Tuning a nanobody against the antitoxin YdaS

The target is YdaS, the antitoxin of the YdaST toxin-antitoxin system from Gammaproteobacteria. The chain used here may be just one domain of it.

Target sequence: MKNNQRETIKKAIDVVGTQNDLAKAIGVSQQMISKLLNNPEFPISSKTAVAIEQATNGKVTRKDLRPDERLKND

The binder is a 113-residue nanobody, numbered sequentially along its chain rather than by an antibody scheme.

Starting nanobody: QVQLQESGGGLVQPGGSLRLSCAASGTTFRLPLVGWYRQAPGKERELVASINSNGFLVYAESVEGRFTISRDNVKNTLYLQMNSLKPEDTAMYYCRDMDSGSWGQGTQVTVSS

Backbone model:
């Protein structure tokens, strides 16, 4: 399976506005957004994934961001 | 297509208040994800506040505690109450249907003594 993290994060950015806008909306630094875009192997925390899901009104979901189904009952 | 029209901008002194309105029209009565953005001259447009279909609120740190987003589903209108205004808040303010990506035309807010 291809890792879609870069495309998934780009979609979240497009919904919210800019990289900086997404960072502010989910409570992380812009540097963290850039890291997620450029390092598809870097894991996205459950907290960050939920925040992105809420900020995009579900256009980008936790499952889209954490496709490894090792996600526990959060 | 959703059509959006902002109003309520103007000239105000520092510490003052304004209430922006955004009237939504078209085939959609209720917008699931909506927000206010602003753009100062020479700067990028930035998210100011948003509200999702469940009432989840986002605010830019620079406006948190001073601005309040709300909506009235009966009037099909999005609001931004802006209190304790600062010169740094001077910008063109836009409402946006974030689900479709549609933008309003904008309303100017100028905070100057």
């Amino acid at each position: 399976m291809k890792n879609n993290q870069r495309e998934t994060i780009k979609k979240a950015i497009d919904v919210v506005g800019t990289q900086n806008d997404l960072a502010k909306a989910i409570g992380v630094s812009q540097q963290m957004i850039s890291k997620l875009l450029n390092n598809p192997e870097f894991p996205i925390s459950s907290k960050t994934a939920v925040a992105i899901e809420q900020a995009t009104n579900g256009k980008v979901t936790r499952k889209d961001l954490r496709p490894d189904e090792r996600l526990k009952n959060d | 297509q959703v059509q959006l029209q902002e109003s309520g901008g103007g000239l105000v002194q520092p510490g003052g208040s304004l209430r922006l309105s955004c009237a939504a029209s078209g085939t959609t009565f209720r917008l699931p994800l909506v927000g206010w953005y602003r753009q100062a001259p020479g700067k990028e447009r930035e998210l100011v506040a948003s509200i999702n279909s469940n009432g989840f609120l986002v605010y830019a740190e620079s406006v948190e505690g001073r601005f309040t987003i709300s909506r009235d589903n009966v009037k099909n209108t999005l609001y931004l109450q802006m209190n304790s205004l600062k010169p740094e808040d001077t910008a063109m303010y836009y409402c946006r249907d974030m689900d479709s990506g549609s933008w309003g035309q904008g309303t100017q807010v100028t905070v100057s003594s």

The site on YdaS combines helical residues (Asp14 to Val16, Asp21, Lys24, Ala25 and Gln54 to Thr56) with loop residues (Gly17, Thr18, Asn57 and Lys59). The nanobody meets it with its framework and all three CDR loops.

All structures and binding effects here are computed, not measured. Each mutant is made from and compared with the reference, meaning the best design so far.

Mutant 1. What does V58Q do in CDR2? Result: it is predicted to weaken binding greatly. The nanobody's Val58 rests against the target's Ala25, whereas the glutamine version has no reliable docked position. Alanine's methyl group offers an amide no hydrogen-bond partner, so this spot probably prefers a nonpolar neighbor.

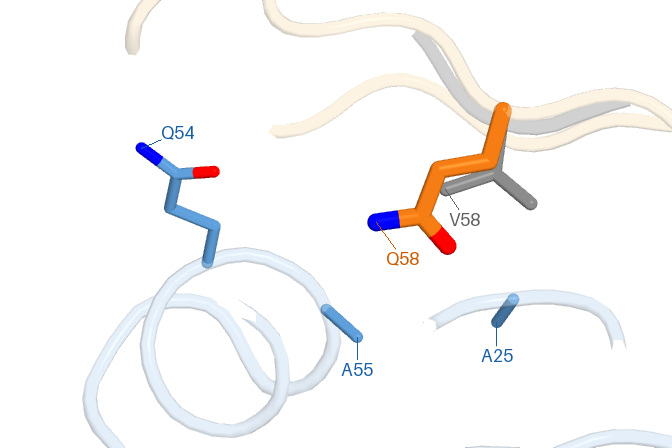
V58Q near the target's Ala25, Gln54 and Ala55, with the old side chain gray, the new one orange and target residues blue. These views use one predicted model apiece and draw its polar contacts as dashes; a bond that most other predictions lack is treated as absent in the text.

Mutant 2. How does P32M in CDR1 fare? Result: predicted binding is essentially unchanged, and the swap is not kept. Proline and methionine both only graze the target's Asn57. The backbone of the nanobody's Leu31 gains a hydrogen bond to that residue, with no evident net benefit.

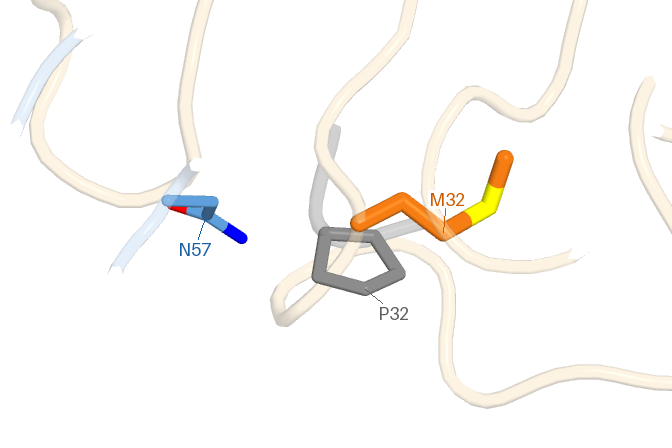
P32M beside the target's Asn57.

Mutant 3. What about L33M, one residue along? Result: the swap is predicted to weaken binding. The nanobody's Leu33 lies against the target's Thr56 and Asn57, and methionine keeps both while also reaching Ala55. Wider contact does not help here, perhaps because a flexible chain costs more to hold in place.

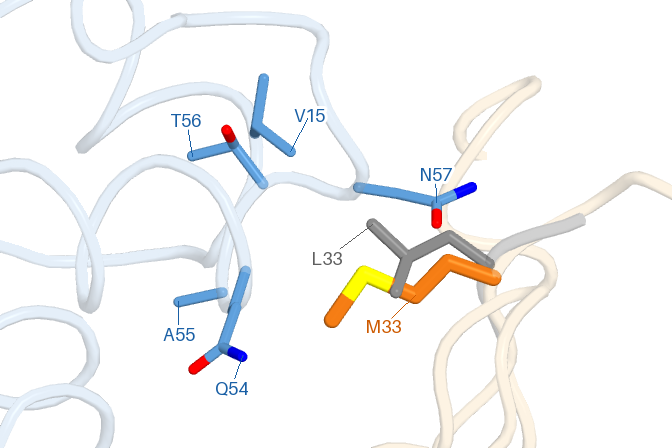
L33M with the target's Val15 and Gln54 through Asn57.

Mutant 4. What happens with N52S in CDR2? Result: a large weakening of binding is predicted. The nanobody's Asn52 hydrogen-bonds to the backbone of the target's Gln54 and sits against Asn57. With serine, the complex cannot be modelled dependably. Serine is polar too, but may be too short to fill the same role.

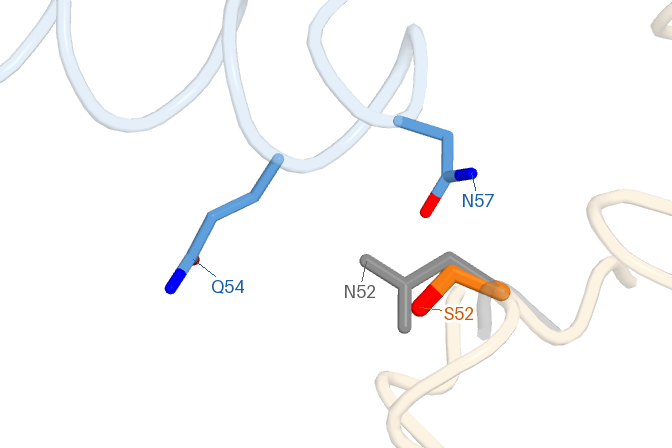
N52S overlaid on the reference pose, near the target's Gln54 and Asn57.

Mutant 5. And N52Q at the same position? Result: this too is predicted to weaken binding sharply, leaving the docking uncertain. Glutamine keeps the amide but carries it one carbon farther out. Taken with serine, this suggests that the fit against the target's Gln54 and Asn57 depends on exact reach.

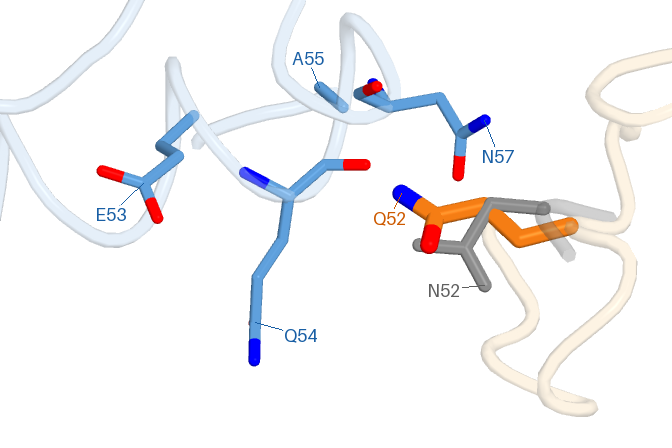
N52Q overlaid on the reference pose, near the target's Glu53, Gln54, Ala55 and Asn57.

Mutant 6. What does P32K/L33G do to CDR1? Result: the pair is predicted to weaken binding severely. No convincing complex emerges. Glycine removes the side chain that covered the target's Thr56 and Asn57, while lysine replaces a rigid proline with a flexible, charged residue. Either could contribute.

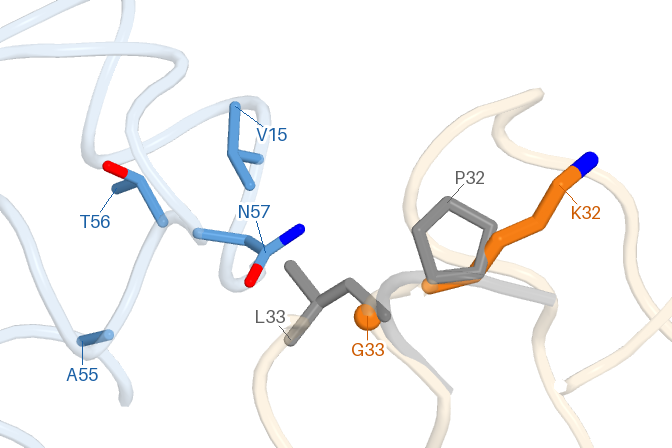
P32K/L33G overlaid on the reference pose, with the target's Val15, Ala55, Thr56 and Asn57.

Mutant 7. How does L33V/N52E, spanning CDR1 and CDR2, compare? Result: predicted binding weakens greatly, and the nanobody's placement becomes unclear. Valine has less reach toward the target's Thr56 and Asn57, and glutamate cannot donate a hydrogen bond to the Gln54 backbone as asparagine can. Their effects cannot be separated.

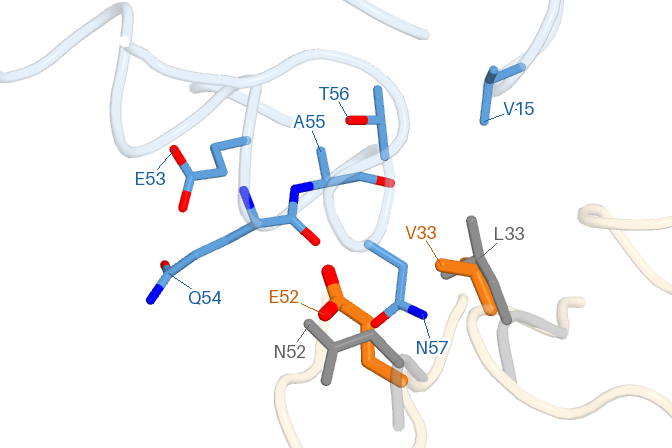
L33V/N52E overlaid on the reference pose, with the target's Val15 and Glu53 through Asn57.

Mutant 8. What follows from S53K in CDR2? Result: it is predicted to weaken binding. The nanobody's Ser53 hydrogen-bonds to the target's Asn57 through both backbone and side chain, while the lysine mutant lacks a trustworthy pose. A long, charged chain probably cannot reproduce that close pairing.

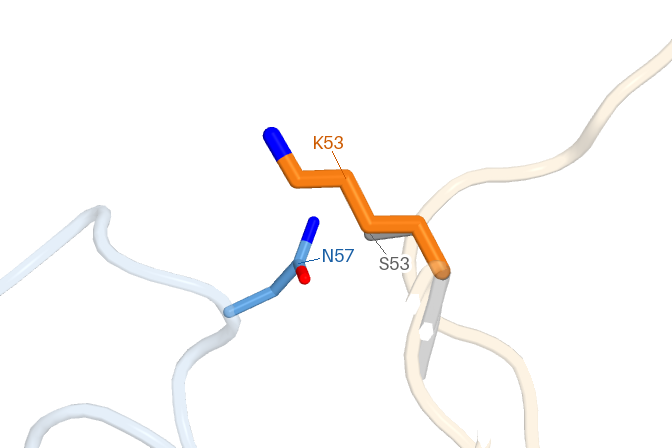
S53K beside the target's Asn57.

Mutant 9. What is the effect of L33F/F56Y? Result: these swaps are predicted to strengthen binding, and the mutant becomes the reference. The nanobody's Phe33 keeps leucine's contacts with the target's Thr56 and Asn57 and extends to Val15 and Lys59. Tyr56 leans on the target's Gln54 as phenylalanine did, and the nanobody's Asn52 gains a hydrogen bond to that glutamine. A broad, rigid ring at 33 plausibly covers the patch better, but neither swap is tested alone.

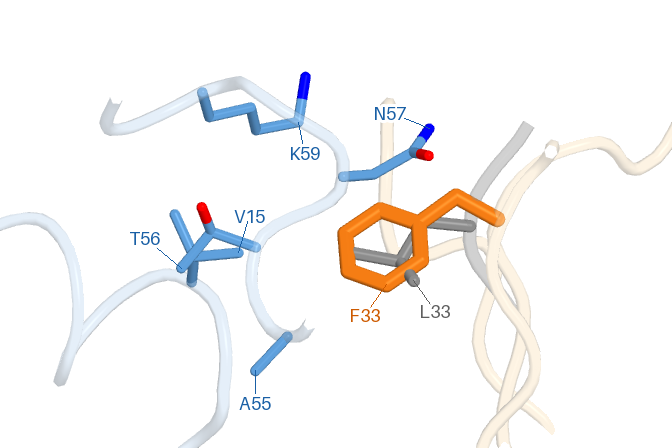
L33F with the target's Val15, Ala55, Thr56, Asn57 and Lys59.

Mutant 10. Back in CDR2, what does V58W do? Result: it is predicted to strengthen binding, so Trp58 joins the reference. Valine touched only the target's Ala25, while tryptophan also meets Lys24. Its ring likely suits the alanine methyl and lysine's hydrocarbon stem, consistent with glutamine's poor showing. Elsewhere, the nanobody's Arg96 picks up a hydrogen bond to the target's Asp14 backbone, and Asp99 settles against Lys59. The contact from Phe33 to the target's Lys59 disappears, as does Asn52's recent bond to Gln54.

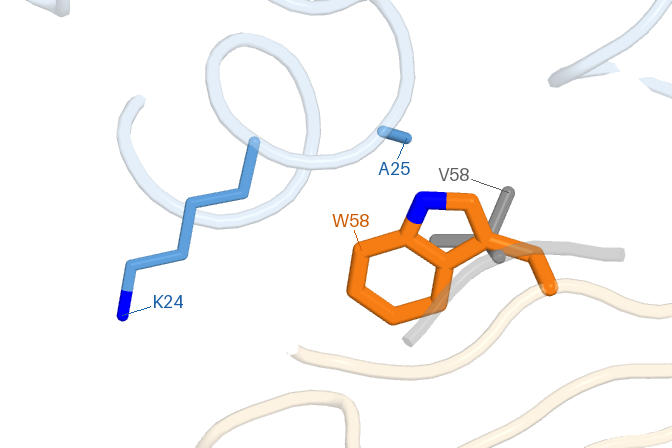
V58W with the target's Lys24 and Ala25.

Mutant 11. How does F33V/Y56L fare? Result: binding is predicted to weaken drastically, with no well-defined complex. The swaps remove one ring from the target's Val15, Thr56 and Asn57 and another from Gln54. Smaller aliphatic side chains may leave these surfaces poorly covered, though which loss matters more is unknown.

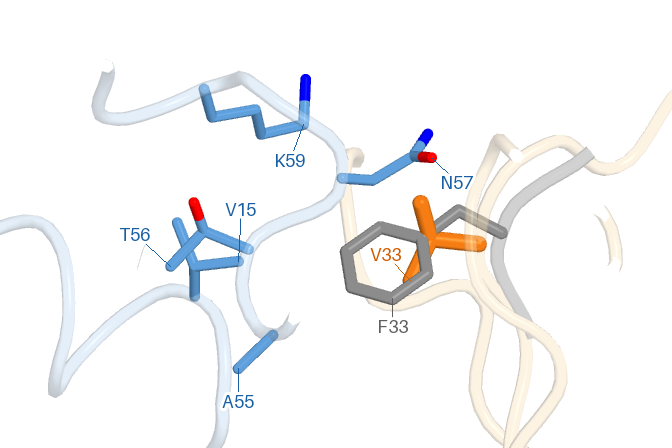
F33V overlaid on the reference pose, with the target's Val15, Ala55, Thr56, Asn57 and Lys59.

Mutant 12. And F33L/Y56R at those positions? Result: again a steep weakening of binding is predicted, and the docking is unresolved. Leucine at 33 supported a complex in the starting design, so suspicion falls on arginine replacing the ring against the target's Gln54. That remains an inference, since the swaps come together and Trp58 is now present.

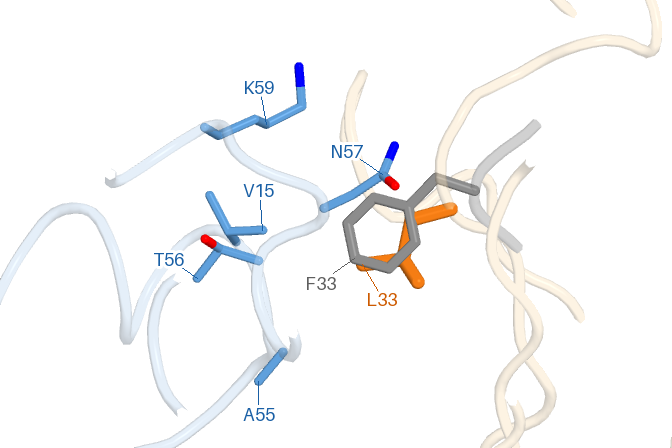
F33L overlaid on the reference pose, with the target's Val15, Ala55, Thr56, Asn57 and Lys59.

Mutant 13. What does M98P/D99G do in CDR3? Result: it is predicted to weaken binding greatly. The nanobody's Met98 only brushes the target's Val15, Val16 and Lys59, but Asp99 lies against Lys59 and forms a salt bridge with it. The mutant finds no credible arrangement. Glycine removes the charge, and both swaps could reshape the loop.

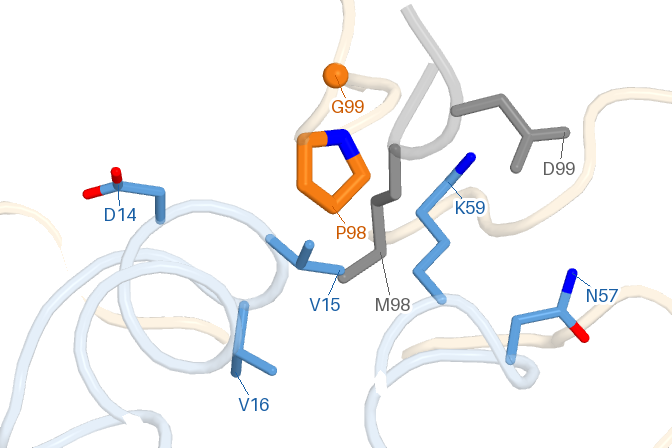
M98P/D99G overlaid on the reference pose, with the target's Asp14, Val15, Val16, Asn57 and Lys59.

Mutant 14. How does N52D in CDR2 compare? Result: predicted binding is far weaker. In the current reference, the nanobody's Asn52 nestles against the target's Asn57. Aspartate has almost the same shape, yet yields no dependable pose. Length alone therefore seems insufficient, and the neutral amide probably matters as well.

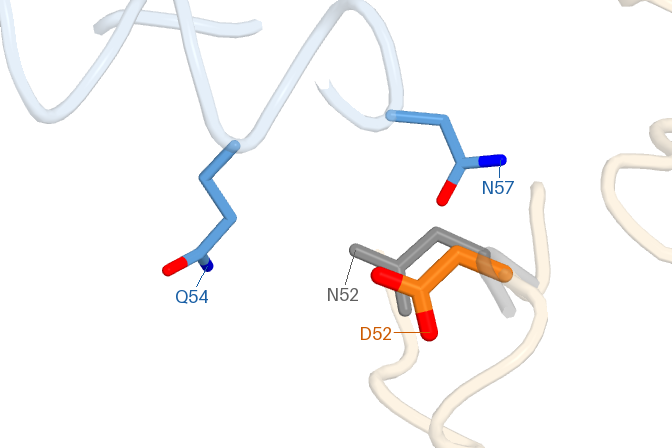
N52D overlaid on the reference pose, near the target's Gln54 and Asn57.

Mutant 15. What happens with D99V in CDR3? Result: this swap is predicted to weaken binding sharply. Valine cannot form a salt bridge with the target's Lys59, and the modelled docking becomes unreliable. With the nanobody's Met98 left intact, this points more directly to the importance of Asp99, probably through its charge.

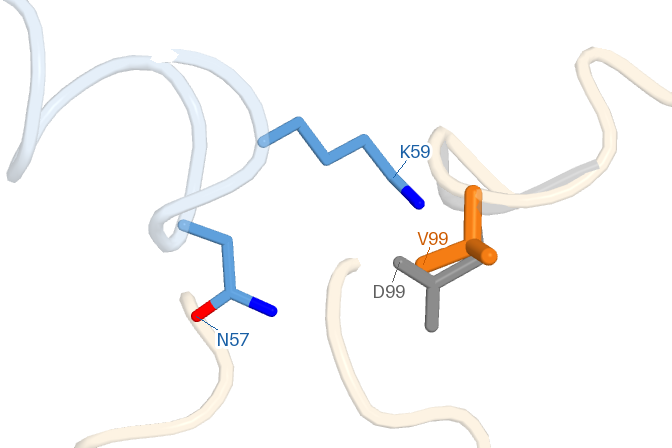
D99V overlaid on the reference pose, near the target's Asn57 and Lys59.

Mutant 16. What does V34A do in CDR1? Result: it is predicted to strengthen binding and is carried forward. Neither valine nor alanine makes steady contact with YdaS, although the nanobody's Tyr56 gains a hydrogen bond to the target's Gln54. The smaller residue may let the loops settle differently, but its own contacts do not explain the gain.

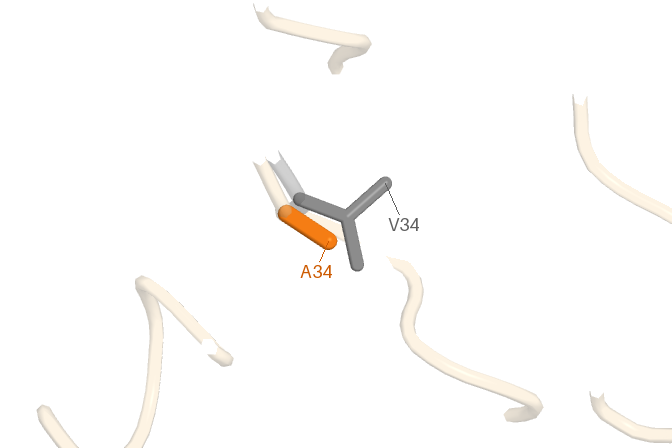
V34A, with no target residue close enough to be drawn.

The best design overall is mutant 16, carrying L33F/V34A/F56Y/V58W. It is predicted to bind far more strongly than the starting nanobody, and its interface is modelled with confidence.

Final nanobody: QVQLQESGGGLVQPGGSLRLSCAASGTTFRLPFAGWYRQAPGKERELVASINSNGYLWYAESVEGRFTISRDNVKNTLYLQMNSLKPEDTAMYYCRDMDSGSWGQGTQVTVSS

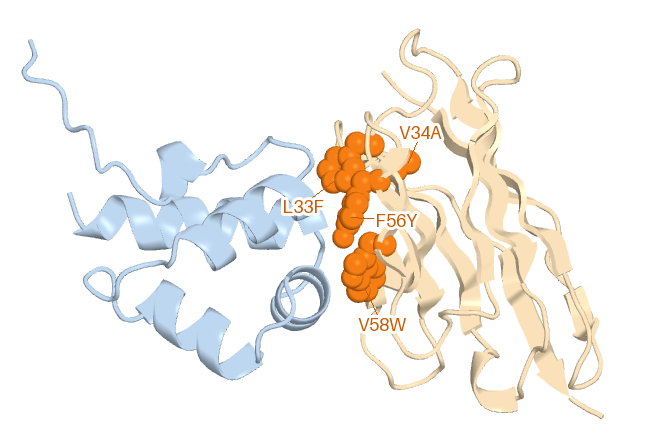
The final complex, with the target pale blue, the nanobody pale orange and side chains that differ from the start as orange spheres.

So what does YdaS want from a binder? The predictions favor aromatic rings: Trp58 over the target's Lys24 and Ala25 and, tested as a pair, Phe33 over Val15, Thr56 and Asn57 with Tyr56 against Gln54. They also favor short polar residues, with Asn52 at the target's Gln54 backbone and Ser53 at Asn57. Acidic Asp99 suits the target's Lys59, and a small Ala34 helps, apparently indirectly.

Several untested positions complete the modelled interface. The nanobody's Tyr37 hydrogen-bonds to the target's Val16 backbone, Glu44 touches Thr18, Glu46 forms a salt bridge with Lys24, Leu47 engages Asp21, and Arg96 bonds to the backbone of Asp14 and Val15.

On the nanobody, the predictions argue against changing the length or charge of Asn52, placing lysine at 53, methionine at 33 or glutamine at 58, giving up the rings at 33 and 56 together, and removing the acid at 99.